# Shaping a minibinder against an acyltransferase

A single tyrosine is the only aromatic residue at this site on the target, an acyltransferase. Around it lies a mostly helical surface of leucines, valines and methionines, dotted with polar and charged residues.

Target sequence: MLNKILLSPAIHMSGRLVEMGNKLLVDVYLSLIKARKTGFSIGDGYRINGLPIIRMGETSICQIGTNLRMNNSTKYNMVGIYKRCSIAVENGASLKIGNDCGFSGVSIYCGISITIGNNLTCGGNVSIWDTDFHPLSYLERRRYSSDAIRKKPILIGNDVFIGANSIILKGVTIGDRAIIAAGSVVTKSIPPDEIWGGNPAILLRKIQ

Starting 65-residue binder: DDDDDDDDDSNPLIKEMRKYMNKDELLRFFEEFVAQNEDLLDLFEDDDDDYEGFMKLLKKKIDKE

Folding the sequences together gives this model.
């Protein structure tokens, strides 16, 4: 009976019914997170297509401002994302994201502290990681030693653009209005009003 | 007067979908939608209580309408 109902002309899955269903699922999902994780908050006006992966511990902080735009669907994103967005915040760690930010298939792993200002735009499949995940020493890796894992805060300013498929590594500060070219690996801090690119990312030019 | 629709906090998306499905059918529609999308099920792999909580909240919103 349910399959008949789903296939009938009256309930055939139009694009509008799919959009309404998506919005309802997003609202319920975020409500569940808010109820279960006291450190989670998100401002009004979000427009989220598909559901992001959100993983938090009991003492994690994840605060997101207003008007978040997020694309988690490979079907409807013409940038060519290959995964939904993921946000992971370890216990004791703090992720703070300002207003009017936009993410498509972005992975944020916060092991200690990531602060993002307002109006960040990420191209598809950007990664932002404040941790090495594993020790540099092979002996410590053999021992699964978490104490040897290096973590350093990331700070991203306002009005930054990060090109698709770029990686922002631990300890980086990105100044206001900076632009990171697609496919870059950012290992060093970037001053305001500059365009950087490559692996490792280097100054390409200053914005005038 | 007087049914005052102005104080309606109900979800307009559920109201529109209820034109085509009763409450049980709508809940099962979302259950199938979640189950058919393996990527969505990954959201709940670490905590079965989160899936049950999600579906409970969804059912509560549908029942409210």

All structures and binding effects described here come from computation, and none has been measured. Each round makes substitutions in the incumbent, the best binder so far. The starting binder has no reliable predicted placement on the target.

## Round 1

Is the interaction with the target likely to be reinforced by L58K? No, it is likely undermined. A hydrophobic residue in binder helix 4 becomes charged, but neither version docks convincingly, so contacts cannot explain the decline. The starting design stays.

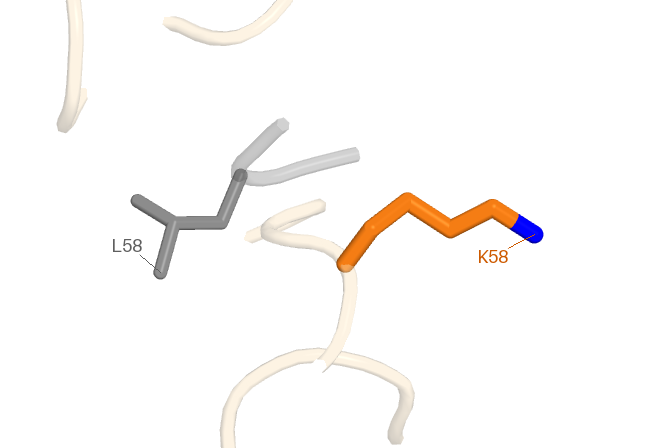
L58K, with the old binder laid onto the new pose and no target residue near enough to draw; close-ups show old side chains gray, new ones orange and target residues blue. These views use one predicted model apiece and draw its polar contacts as dashes; the text counts only contacts that most of the models share.

## Round 2

Do Y20F, L43Y and L57R together disrupt the binder's association with the target? Yes, the prediction is weaker association. Binder helix 1 loses a hydroxyl, helix 3 gains an aromatic ring and helix 4 gains a charge. Placement remains uncertain, and no single substitution can be blamed. All are dropped.

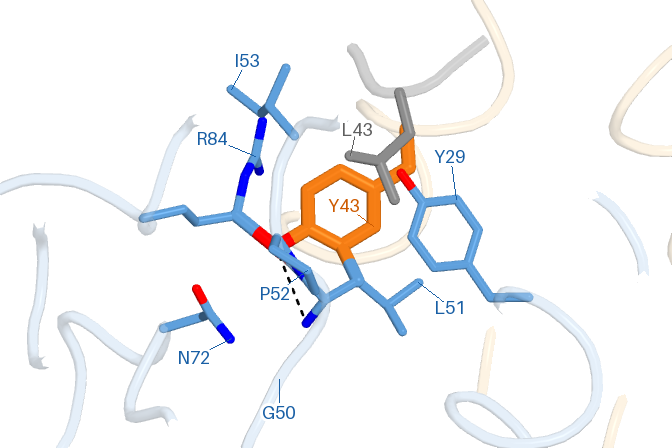
L43Y with target residues including Y29, L51, I53 and R84.

## Round 3

True or false: with K61M, the binder no longer binds as well as the incumbent. False; it is predicted to bind about as well. The uncharged methionine in helix 4 rests against target V28, where the lysine had no dependable placement. That contact brings no clear advantage, and the lysine stays.

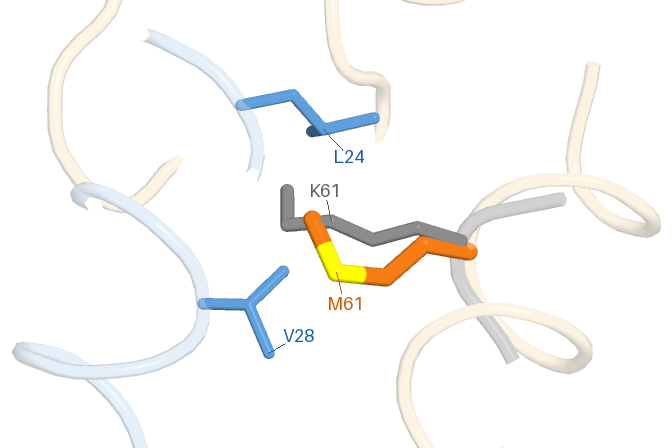
K61M with target L24 and V28.

## Round 4

Is the interaction likely to be reinforced by E32Y? No, it is likely left as is. Exchanging an acid for an aromatic ring in binder helix 2 leaves the docking unresolved, with no contacts to interpret. The incumbent stands.

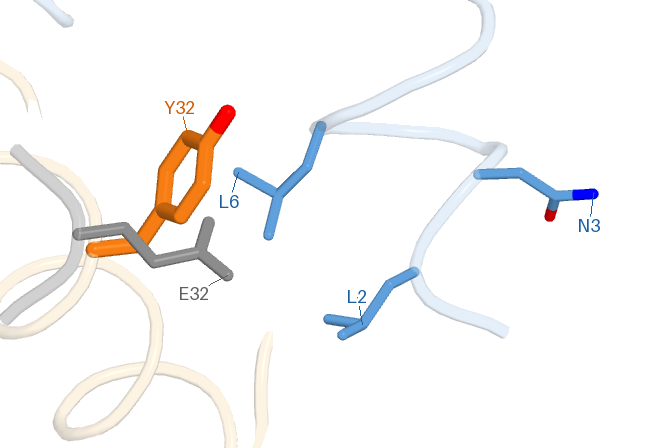
E32Y with target L2, N3 and L6.

## Round 5

Does L57I disrupt association with the target? No, association is predicted to improve. The binder now settles into a credible pose, with this helix 4 isoleucine against target V28, S31 and L32. Isoleucine is as hydrophobic as leucine but branches nearer the backbone, so shape is the probable advantage. This design becomes the incumbent.

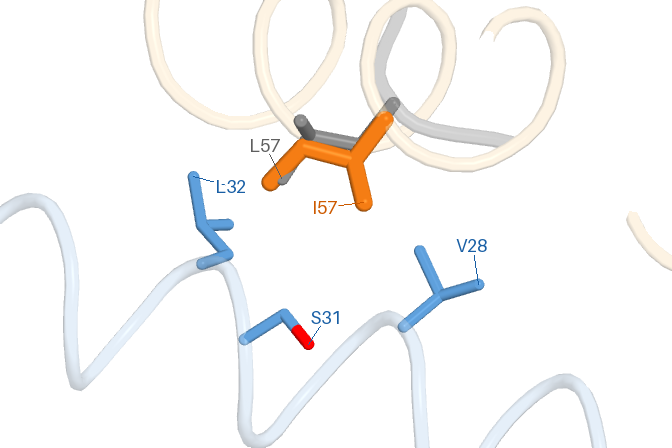
L57I with target V28, S31 and L32.

## Round 6

True or false: with L43P, the binder no longer binds as well as the incumbent. True, it is predicted to bind less well. The leucine in helix 3 touches target Y29, L51, I53 and R84, whereas proline keeps only Y29 and a backbone hydrogen bond to target R55. Binder E45 also loses its salt bridge to R55.

Proline probably lacks the reach for this patch and may strain the helix. New contacts elsewhere do not compensate, so leucine stays.

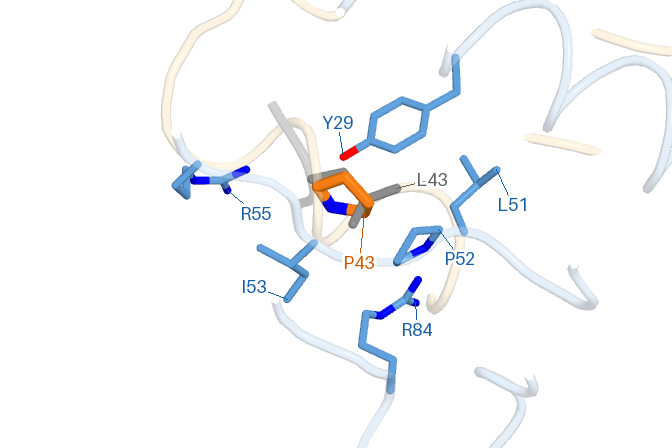
L43P with target residues including Y29, L51, I53 and R55.

## Round 7

Is the interaction likely to be reinforced by D3N, M17N and F54E together? No, it is likely undermined severely. In the incumbent, binder D3 lies in a loop with no lasting target contact, M17 in helix 1 meets target M20, and F54 in helix 4 covers target L25, V28 and Y29.

The variant has no trustworthy pose. Putting polar groups at two hydrophobic contacts is a plausible cause, though the effects cannot be separated. The set is discarded.

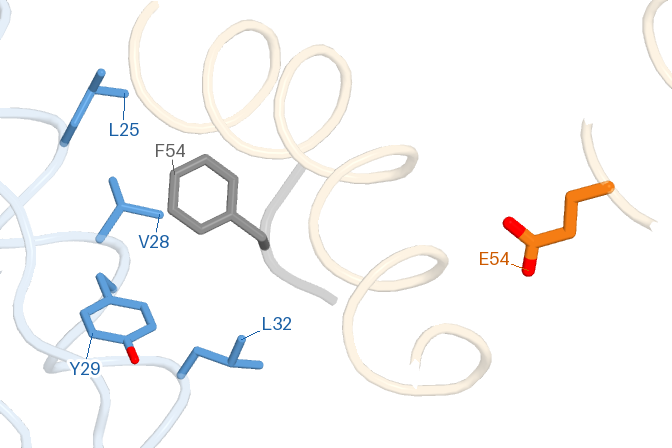
F54E with target L25, V28, Y29 and L32, the variant laid onto the earlier design's pose.

## Round 8

Does D50L disrupt association? No, predicted association is essentially unaffected. This helix 4 position trades a salt bridge with target R36 for hydrophobic contact with target L32. Binder L13 gains target L24, while binder L43 and E45 lose their bonds to target R55. Gains and losses seem to cancel, and the incumbent remains.

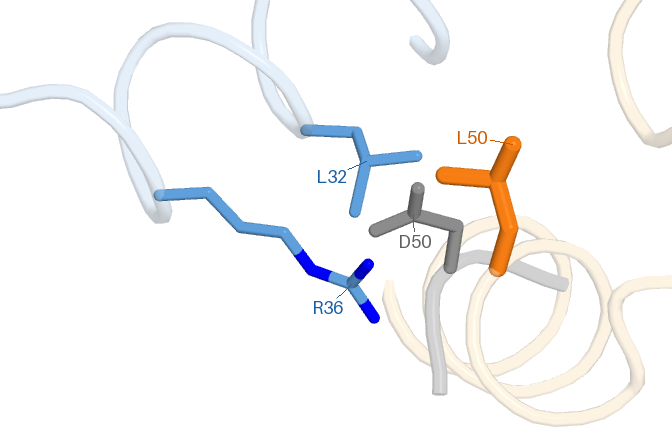
D50L with target L32 and R36.

## Round 9

True or false: with I14T, the binder no longer binds as well as the incumbent. True, weaker binding is expected. The isoleucine in helix 1 sits against target L24, but threonine only grazes it and the pose shifts. A smaller, more polar side chain probably covers that leucine poorly. Isoleucine stays.

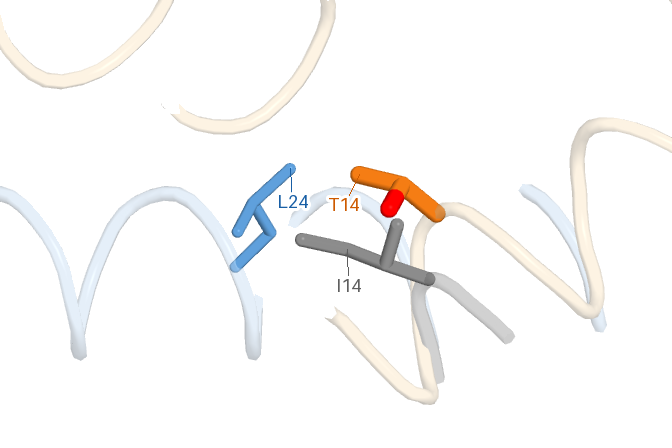
I14T with target L24.

## Round 10

Is the interaction likely to be reinforced by L13G, I14W and K61L together? No, it is likely undermined. Beforehand, binder L13 touches target M20 and K23, I14 touches target L24, and K61 touches target V28. Afterwards, no pose is dependable. Removing a side chain and adding a bulky ring next door could spoil the fit of helix 1, but no individual effect is isolated. None is kept.

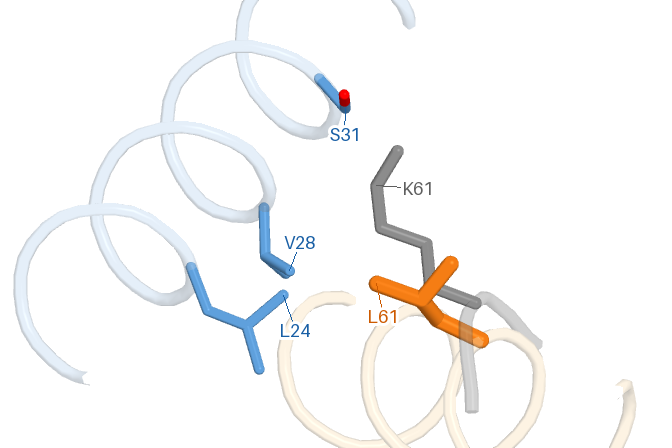
K61L with target L24, V28 and S31.

## Round 11

Does F33M disrupt association? No, the model predicts stronger association. The phenylalanine in helix 2 leans on target L25, while methionine lies across target V18, G21 and N22. A flexible chain may follow the surface beside that glycine better than a rigid ring.

Binder L13, M17 and D39 also gain contacts with target L24, L17 and R84, respectively, although binder L43 and E45 lose some. F33M joins L57I in the incumbent.

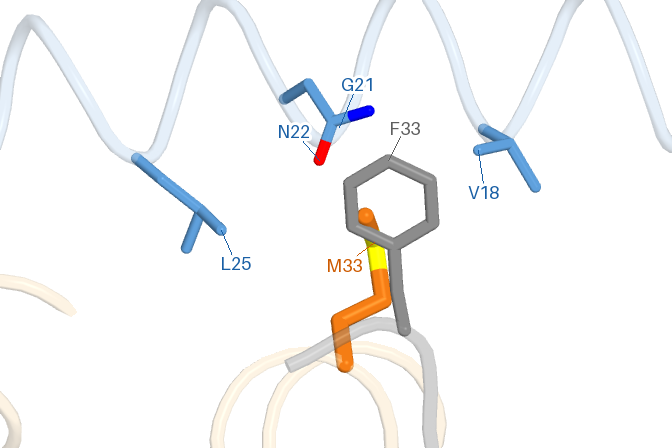
F33M with target V18, G21, N22 and L25.

## Round 12

True or false: with L40V, the binder no longer binds as well as the incumbent. True, it is predicted to bind far less well. The leucine in helix 3 spans target L25 and L51, but valine makes no sustained target contact. Backbone hydrogen bonds from binder D39 and D49 to target R84 and R36 also vanish, though others form. Valine is hydrophobic too, so the problem is probably its shorter reach. Leucine stays.

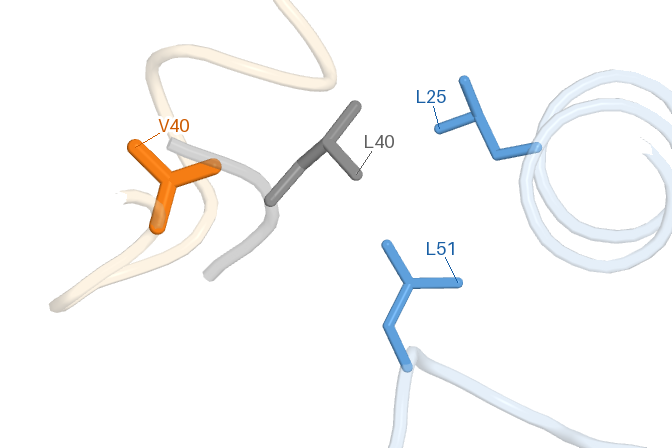
L40V with target L25 and L51.

## Round 13

Is the interaction likely to be reinforced by M17Q? No, it is likely undermined. The binder's methionine covers target L17, M20 and G21, whereas glutamine merely brushes L17. The pose shifts, and binder L13 and E16 lose contacts as well. The side chains are similar in length, which suggests that a polar amide suits this oily patch poorly. Methionine is retained.

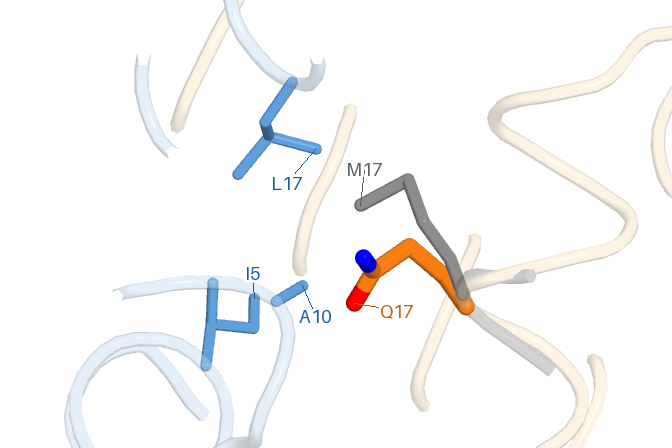
M17Q with target I5, A10 and L17, the old binder laid onto the new pose.

## Round 14

Do L13I, E16R and N37A together disrupt association? Yes, and the predicted disruption is large. In the incumbent, binder L13 meets target M20, K23 and L24, binder E16 meets target M20, and the loop residue N37 skims target N22, L25 and L51.

The variant cannot be placed reliably. Its new arginine might repel target R16, or the isoleucine might fit badly, but this combination cannot settle the matter. The incumbent holds.

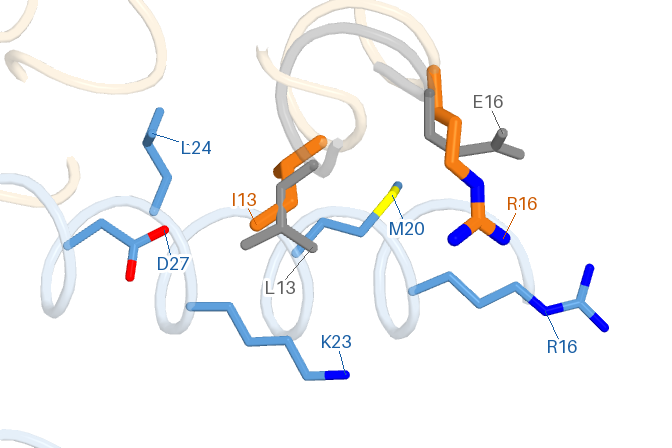
L13I and E16R with target R16, M20, K23, L24 and D27.

## Round 15

True or false: with F30L, D50L and E52D, the binder no longer binds as well as the incumbent. False; it is predicted to bind far better. In helix 2, binder F30 touches target G21, L24 and L25, while the smaller leucine touches only L24. In helix 4, L50 lies against target R36 in place of the salt bridge, and position 52 makes no persistent target contact either way.

Binder V34 gains target L25 and binder F54 gains target L32, although the backbone hydrogen bonds to target R84 and R36 disappear. Removing the ring may let neighboring side chains settle closer. D50L alone was neutral in an earlier incumbent, but the credit here belongs to the set, which is carried forward.

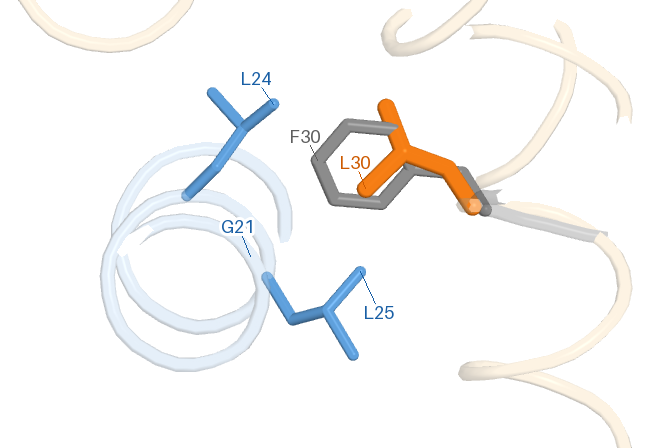
F30L with target G21, L24 and L25.

## Round 16

Is the interaction likely to be reinforced by F54V? No, it is likely undermined badly. The binder's ring spreads over target L25, V28, Y29 and L32, while valine reaches only V28. Binder D39, L43 and L50 also lose contacts, despite gains by Y20 and N37. Together with round 7, this suggests that the position needs a large hydrophobic side chain. Phenylalanine stays.

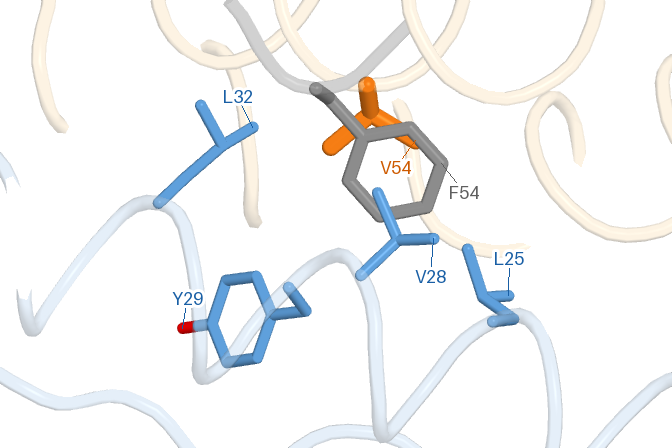
F54V with target L25, V28, Y29 and L32.

## What this target wants

The best design comes from round 15 and carries F30L, F33M, D50L, E52D and L57I. It has a confidently modelled interface and is predicted to bind far better than the start.

Final sequence: DDDDDDDDDSNPLIKEMRKYMNKDELLRFLEEMVAQNEDLLDLFEDDDDLYDGFMKILKKKIDKE

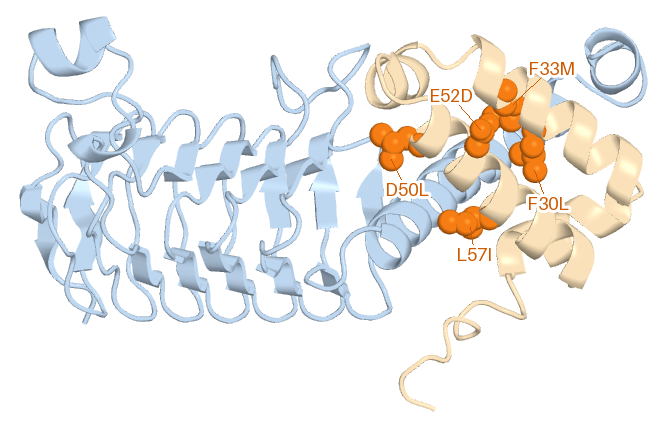
The final complex, with the target pale blue, the binder pale orange and side chains that differ from the start as orange spheres.

The predictions favor well-fitted hydrophobic side chains along the target's helical face. In binder helix 4, they favor a large ring at 54 over target L25, V28, Y29 and L32, with isoleucine at 57 beside it. In helix 3, leucines at 40 and 43 reach target L51 and target Y29 and I53, respectively.

Binder I14 and M17 supply nonpolar cover for target L24, L17 and M20, with binder L13 alongside. In helix 2, methionine is preferred to phenylalanine at 33, while the leucine at 30 is supported only as part of a combination. Binder E16 and D39 form modelled salt bridges with target R16 and R84, though neither is tested alone.

The predictions argue against shortening binder positions 40 and 54, placing proline at 43, putting polar side chains at 14 or 17, and introducing lysine at 58.